# Nanobody substitutions against a DUF4352 protein

The target is a DUF4352 domain-containing protein from Phyllobacteriaceae.

Target sequence: MYAVLPLLLSTVAHADQQKVWAAGAYSFSDEEGGFRITGASGKGTHDDPLVITEELESATPVTLTIRTTKPIKAFDPSGDFANGIMYMRIVALNNSGQPWVEFEFELQETLGQPSVFGDGLSFDQRNKSPDNIVSDRYTHFDRNFEPYDKLLFKDGKVDPLKTVQFEFLMTDYTPRWTFYLVQDPRIPSS

Starting nanobody, numbered sequentially along the chain: AVQLQASGGGFVQPGGSLRLSCAASGFLIRFVDMNWFRQAPGKEREFVSEIKSIGGRTYYADSVKGRFTISRDNSKNTVYLQMNSLRAEDTATYYCAKRNTTEDDDSNYLYWGQGTQVTVSS

The predicted pose of the binder on its target:
Amino acid sequence: MYAVLPLLLSTVAHADQQKVWAAGAYSFSDEEGGFRITGASGKGTHDDPLVITEELESATPVTLTIRTTKPIKAFDPSGDFANGIMYMRIVALNNSGQPWVEFEFELQETLGQPSVFGDGLSFDQRNKSPDNIVSDRYTHFDRNFEPYDKLLFKDGKVDPLKTVQFEFLMTDYTPRWTFYLVQDPRIPSS
Amino acid sequence: AVQLQASGGGFVQPGGSLRLSCAASGFLIRFVDMNWFRQAPGKEREFVSEIKSIGGRTYYADSVKGRFTISRDNSKNTVYLQMNSLRAEDTATYYCAKRNTTEDDDSNYLYWGQGTQVTVSS
Repeated sequence: MYAVLPLLLSTVAHADQQKVWAAGAYSFSDEEGGFRITGASGKGTHDDPLVITEELESATPVTLTIRTTKPIKAFDPSGDFANGIMYMRIVALNNSGQPWVEFEFELQETLGQPSVFGDGLSFDQRNKSPDNIVSDRYTHFDRNFEPYDKLLFKDGKVDPLKTVQFEFLMTDYTPRWTFYLVQDPRIPSS
Repeated sequence: AVQLQASGGGFVQPGGSLRLSCAASGFLIRFVDMNWFRQAPGKEREFVSEIKSIGGRTYYADSVKGRFTISRDNSKNTVYLQMNSLRAEDTATYYCAKRNTTEDDDSNYLYWGQGTQVTVSS
């Protein structure tokens, strides 16, 4: 039993170091690694977006885990429910040591599996001309729904130790308890 | 190029109201803290008001608190200053300015636009 106690204490200490960030009807986690969340705020409404501040430590893809903390009530406009309509602002510090020339977001309902047409989770697939997809460092974007739900920011650059901001809308017509946002900075091709 | 164009100034009697506008081009105000400053003849330029890019918090100089309201319209890329209960001491040239909100050393400064004259006299 003595040798088991040290292993249990080590496991508990490792688990206790993980931070979960709450905002609106959701919590956000960097548990998949490769980045660090430094703040979360807002209700996720149009005028009070969910603001996630974070630091990316490399140019490899990192996964934001999103969980509901309030009951699911589709399309409720109050901000008090997980309603499947999430106005987002991502504020990312480039601590990767490399310039980012593009930046792609990918939605996943199952970890490691990109969101597909028909699962309801998208970057606002019913709005053909969105005016709320913007960045302070990228001037253009490509939004795709097939085969996968992806949002690519392009025609810009984020040098090391600079920040970038993104605003966009995520919608889910069949809201789920957990889903994922993959963040994939792109470096110059050689 | 970054440009800030302040407008809406004029002559007004004490107790009156004016609304100033600041149209921005070359950047998106939604990502930047925006400010109003003023300069009276023979005085240094002084802070009037600020609206933060994140959270929308507003700040005011003590001399204008409760009388002036800063706001923004991100879709028009425009910042406003509603000035009520104007006093003779509010007479000044009013400037809008942008402030970087990041910790980047090369972005930690203010740009000033063209000013607009406000004259409050009986």

All structures and binding effects described here are computed predictions, not laboratory measurements.

## Leu28Asn + Ser53Arg + Ile54Arg

The starting nanobody is the first template, the running best against which a candidate is judged. How does it respond to Leu28Asn + Ser53Arg + Ile54Arg in CDR1 and CDR2?

Result: The candidate ranks worse and is set aside. It trades hydrophobic side chains for polarity and positive charge, but neither design is placed reliably on the target, so contacts cannot explain the difference.

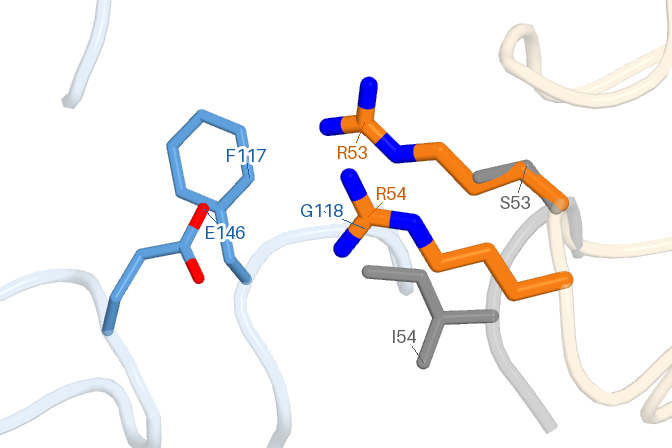
Ile54Arg and Ser53Arg with target Phe117, Gly118 and Glu146, the old binder overlaid on the new pose, with old side chains gray, new ones orange and target residues blue. Only one of the repeated predictions is pictured each time, with dashes for its possible hydrogen bonds; the discussion ignores those that don't recur across predictions.

## Arg30Tyr + Ser53Asp

What follows when Arg30Tyr + Ser53Asp makes CDR1 and CDR2 more negative?

Result: The pair is expected to reduce affinity, and the template stays. The binding position remains uncertain, leaving no dependable contacts to interpret.

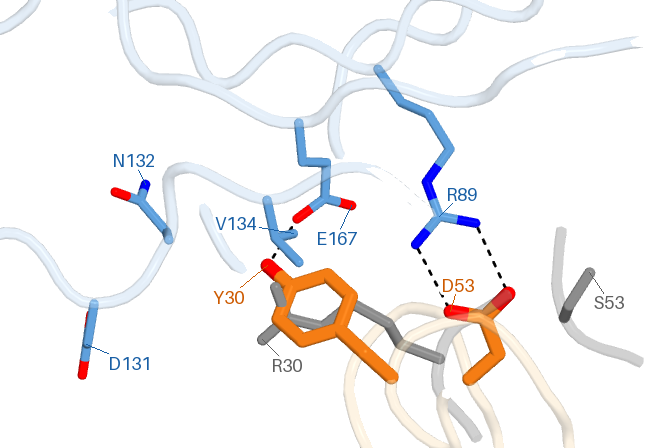
Arg30Tyr and Ser53Asp with target Arg89, Asp131, Asn132, Val134 and Glu167.

## Ser53Arg

What does Ser53Arg do on its own?

Result: This candidate is less likely to bind, by the model, and is dropped. Every candidate replacing this small serine with a charged residue ranks lower, though none offers a trustworthy structure to show why.

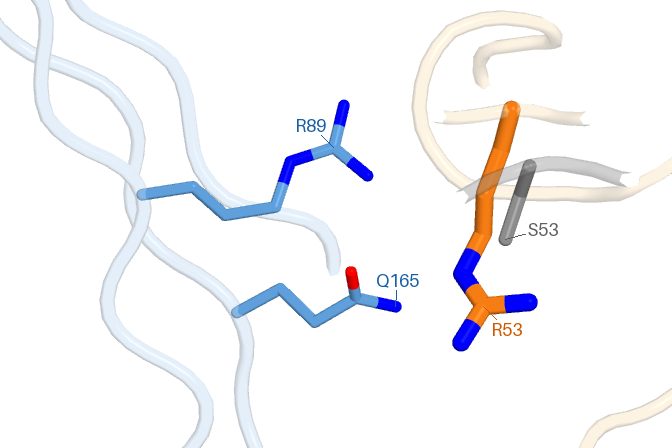
Ser53Arg with target Arg89 and Gln165.

## Phe31Gln

How does Phe31Gln, exchanging an aromatic ring in CDR1 for a polar amide, affect the design?

Result: It is predicted to bind more weakly, so Phe31 stays. The ring may supply useful hydrophobic surface, but the placement is too uncertain to confirm that.

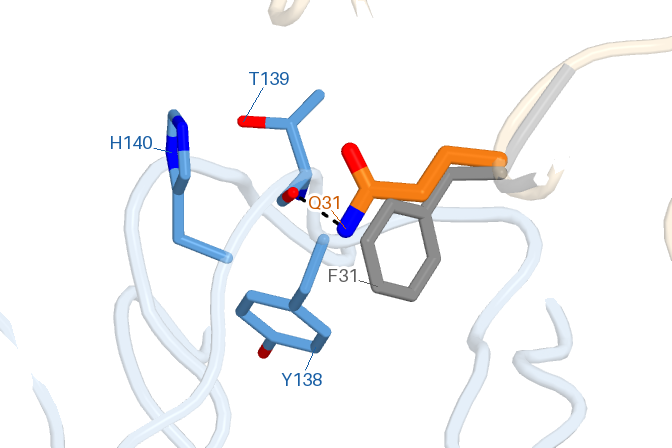
Phe31Gln with target Tyr138, Thr139 and His140, the old binder overlaid on the new pose.

## Arg30Tyr + Phe31Arg + Thr101Ser

Arg30Tyr + Phe31Arg + Thr101Ser reverses the order of charge and ring in CDR1 and removes a methyl group in CDR3. How does it compare?

Result: It ranks worse, leaving the template unchanged. With no settled binding mode, the cost cannot be traced to any one substitution.

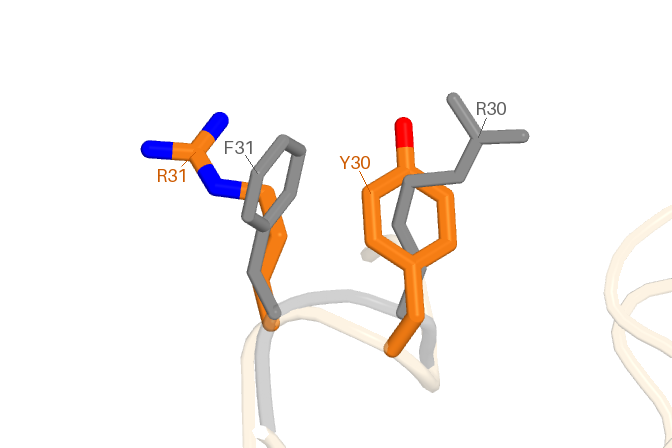
Phe31Arg and Arg30Tyr, with the old binder superimposed on the new pose.

## Arg30Leu

What happens when Arg30Leu puts a hydrophobic side chain in place of a positive one?

Result: The substitution is expected to reduce affinity and is not kept. Together with the tyrosine candidates, it suggests that binder position 30 prefers a positive charge, although this complex is also poorly defined.

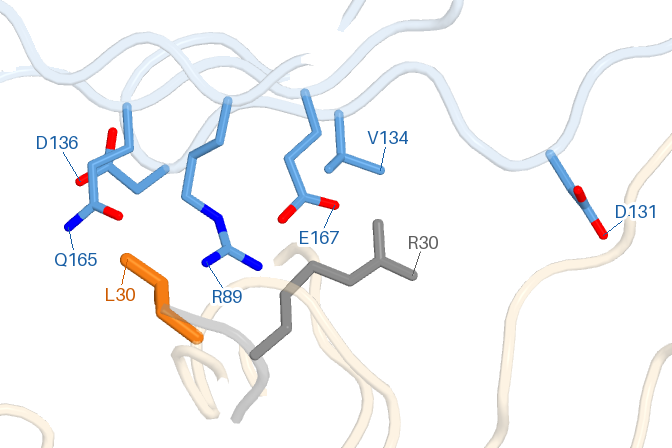
Arg30Leu with target Arg89, Asp131, Val134, Asp136, Gln165 and Glu167.

## Leu28Asn + Ser53Asp + Ile54Arg

How does Leu28Asn + Ser53Asp + Ile54Arg fare, with opposite charges side by side in CDR2?

Result: By the model, it is less likely to bind, and the starting design remains the template. Losing hydrophobic side chains may matter, but there is no reliable interface on which to check this.

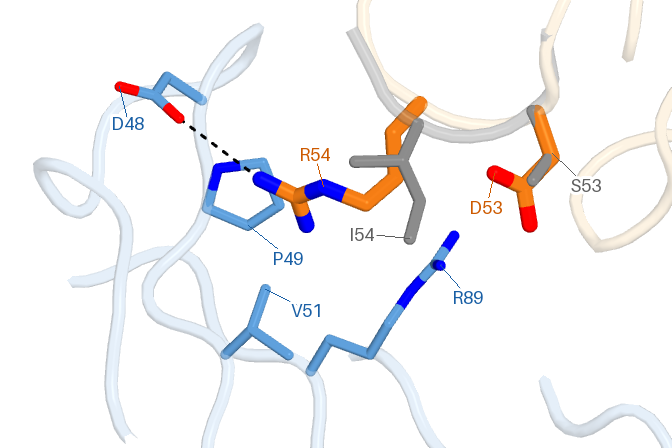
Ile54Arg and Ser53Asp with target Asp48, Pro49, Val51 and Arg89, the old binder overlaid on the new pose.

## Arg30Lys + Thr101Asp + Glu103Ala

Arg30Lys + Thr101Asp + Glu103Ala changes the positive group in CDR1 and relocates a negative charge in CDR3. What is the effect?

Result: The candidate is predicted to bind more tightly and becomes the template. The nanobody now has a well-defined position. Its Lys30 lies against target Glu167, forming a salt bridge, and makes a backbone hydrogen bond to target Arg89. Binder Asp101 forms a salt bridge with target Arg137 and a hydrogen bond to target Thr163, while binder Ala103 rests on target Leu161.

Complementary charges in separate loops plausibly fix the orientation. Because the substitutions arrive together, none can take the credit alone.

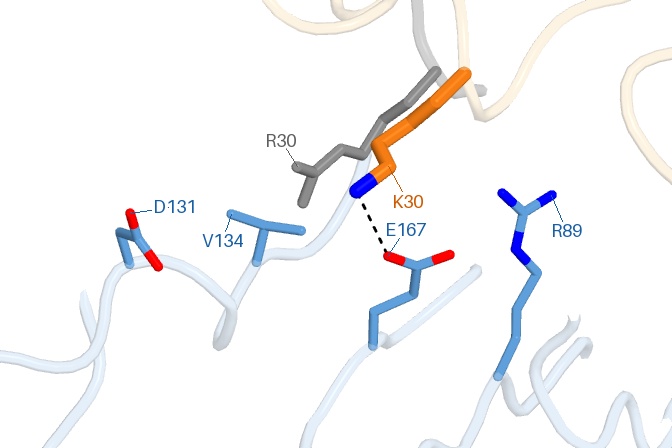
Arg30Lys with target Arg89, Asp131, Val134 and Glu167.

## Ile29Val + Thr102Leu + Ser107Pro

What comes of Ile29Val + Thr102Leu + Ser107Pro, which trims a CDR1 side chain and makes CDR3 less polar?

Result: The set is predicted to stabilize the complex and is carried forward. Binder Thr102 only grazes target Lys162, whereas Leu102 sits against target Gln165. Binder positions 29 and 107 make no lasting contact before or after.

Elsewhere, binder Ser53 gains a hydrogen bond to target Arg89, and binder Ile54 and Asp101 gain packing against target Val91 and Lys162, respectively. Leucine's larger nonpolar surface may seat the loop better on the target strand, though the other substitutions could help indirectly.

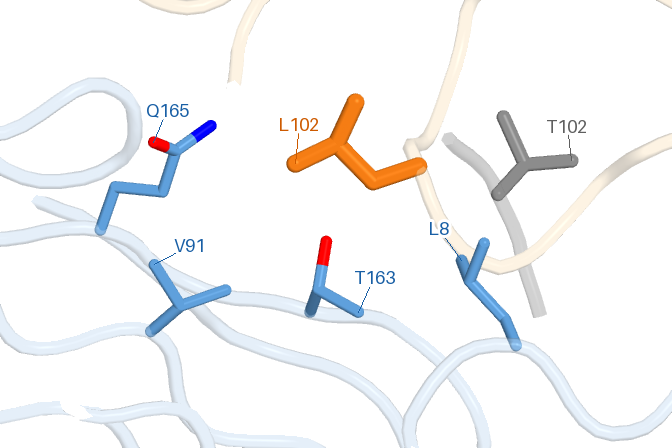
Thr102Leu with target Leu8, Val91, Thr163 and Gln165, the old binder overlaid on the new pose.

## Asn100Gly

Does it matter if Asn100Gly removes a CDR3 side chain?

Result: The candidate ranks worse, and the template keeps its asparagine. Binder Asn100 merely brushes target Arg137, and glycine has no stable contact. However, the nanobody shifts, and its Asp101 loses both its packing against target Lys162 and its hydrogen bonds to target Thr163. In this template, glycine's flexibility may unsettle its neighbour.

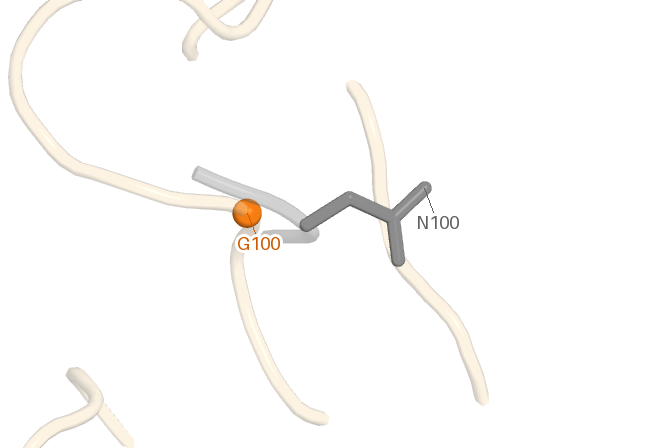
Asn100Gly, with no target residue near enough to draw.

## Lys30Arg + Asp101Thr + Asp105Glu

Lys30Arg + Asp101Thr + Asp105Glu restores two starting residues and lengthens an acidic side chain. Where does it rank?

Result: It ranks far worse and is discarded. Binder Arg30 keeps lysine's contacts and adds packing on target Val134, while binder position 105 has no steady partner either way. Binder Thr101, however, retains none of aspartate's contacts with target Arg137, Lys162 and Thr163.

The nanobody moves, its Ile54 leaving target Val91 as its Asp104 meets target Lys162. Losing the carboxylate at position 101 is a likely cause, but that substitution is not tested alone.

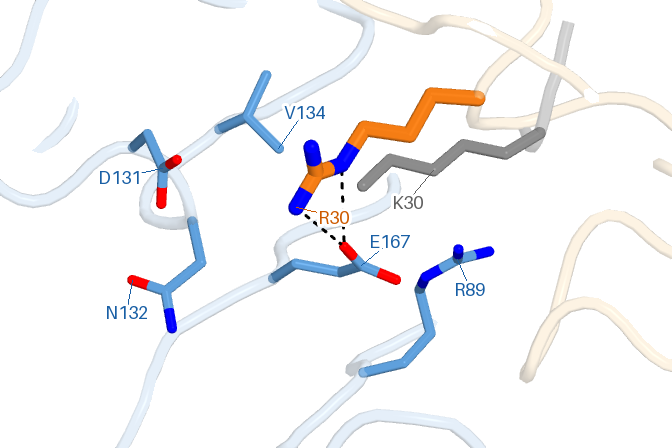
Lys30Arg with target Arg89, Asp131, Asn132, Val134 and Glu167.

## Lys30Arg + Leu102Ile

Lys30Arg + Leu102Ile preserves charge and hydrophobicity while altering shape. How does the model respond?

Result: The candidate is predicted to bind far more weakly, so the template stands. Binder Arg30 still pairs with target Glu167 and bonds to target Arg89, but its packing moves from Glu167 to target Val134. Binder Ile102 loses leucine's contact with target Gln165.

As the pose changes, binder Ser53 loses its hydrogen bond to target Arg89, and binder Asp101 lets go of target Lys162 and the backbone of target Thr163. Isoleucine's branch near the backbone may fit poorly here. Yet Arg30 appears in both this candidate and the previous one, so it may share the blame.

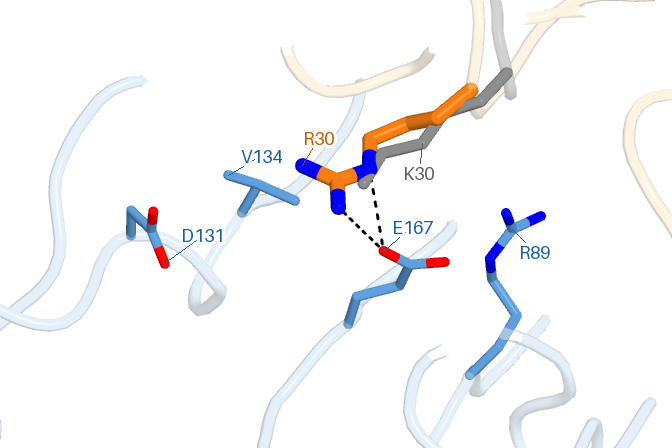
Lys30Arg with target Arg89, Asp131, Val134 and Glu167.

## Val32Ala

What is the effect of shrinking a CDR1 side chain through Val32Ala?

Result: The substitution is expected to enhance affinity and joins the template. Neither residue holds a contact with the target, but binder Ser53 gains a hydrogen bond to target Gln165. The benefit is presumably indirect, perhaps because alanine gives nearby loops room to settle.

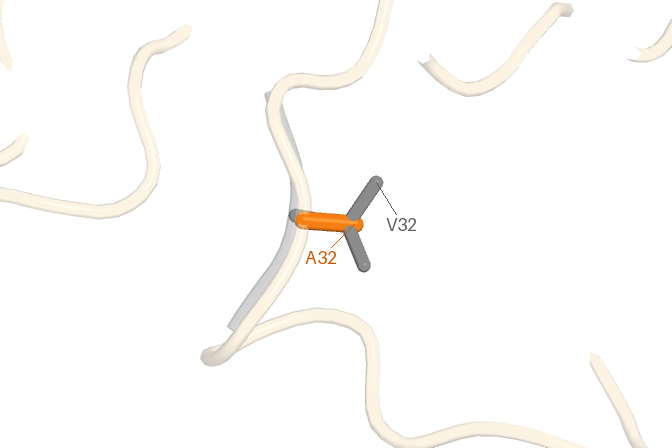
Val32Ala, with no target residue within drawing range.

## Asn100Gly + Tyr109Pro

Asn100Gly + Tyr109Pro loosens the CDR3 backbone at one point and restricts it at another. What is the net effect?

Result: The candidate is more likely to bind, by the model, and becomes the template. The faint contact of binder Asn100 with target Arg137 disappears, binder position 109 engages the target in neither form, and binder Asp104 loses a salt bridge with target Lys162.

These contacts do not explain the gain. Since Asn100Gly alone ranks worse in the earlier template, its effect may depend on Pro109 or Ala32, or the proline may simply outweigh its cost.

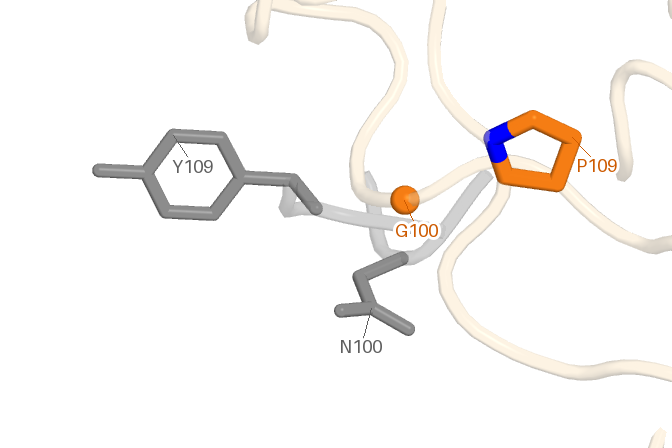
Asn100Gly and Tyr109Pro, with no target residue close enough to show.

## Phe31Trp + Asp101Tyr

How does the design respond when Phe31Trp + Asp101Tyr places large aromatic side chains in CDR1 and CDR3?

Result: The pair is predicted to destabilize the complex greatly and is rejected. In the template, binder Phe31 nestles among target Arg89, Val134, Ser135, Asp136, Gln165 and Glu167, with a backbone hydrogen bond to Gln165. Binder Asp101 engages target Arg137, Lys162 and Thr163.

After the substitutions, the nanobody can no longer be placed reliably. Tryptophan may be too bulky, and tyrosine lacks the charge for a salt bridge, but their effects cannot be separated.

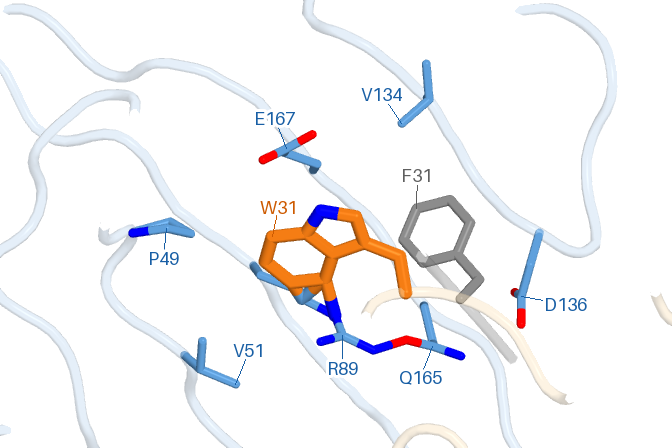
Phe31Trp with target Pro49, Val51, Arg89, Val134, Asp136, Gln165 and Glu167.

## The best design and what the target wants

The best design carries Ile29Val + Arg30Lys + Val32Ala + Asn100Gly + Thr101Asp + Thr102Leu + Glu103Ala + Ser107Pro + Tyr109Pro. It ranks far better than the start, and its interface is predicted with confidence.

Final sequence: AVQLQASGGGFVQPGGSLRLSCAASGFLVKFADMNWFRQAPGKEREFVSEIKSIGGRTYYADSVKGRFTISRDNSKNTVYLQMNSLRAEDTATYYCAKRGDLADDDPNPLYWGQGTQVTVSS

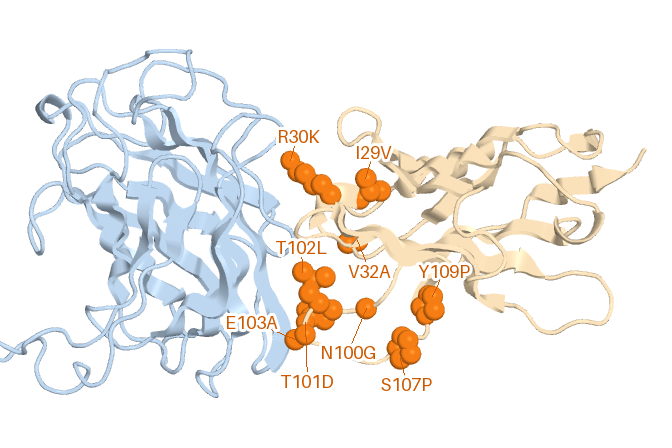
The final complex, with the target pale blue, the binder pale orange and side chains that differ from the start as orange spheres.

The predictions favor complementary charges in separate loops: binder Lys30 facing target Glu167, and binder Asp101 pairing with target Arg137 while hydrogen-bonding to target Thr163. They also favor phenylalanine at binder position 31, where the target's strands meet a loop, and a small polar serine at 53 to bond with target Arg89 and Gln165.

Aliphatic side chains complete the modelled interface, with binder Leu28 on target Val134, binder Ile54 on target Thr53 and Val91, and binder Leu102 on target Thr163 and Gln165. Outside these contacts, alanine is preferred to valine at binder position 32.

Single substitutions in the starting nanobody argue against Leu30, Gln31 and Arg53. Combined substitutions argue, less specifically, against Arg30, Trp31, Asp53, Ile102, polar residues at 28 and 54, and replacing Asp101. Gly100 is favored only alongside other changes, so it needs judging in the context of its loop.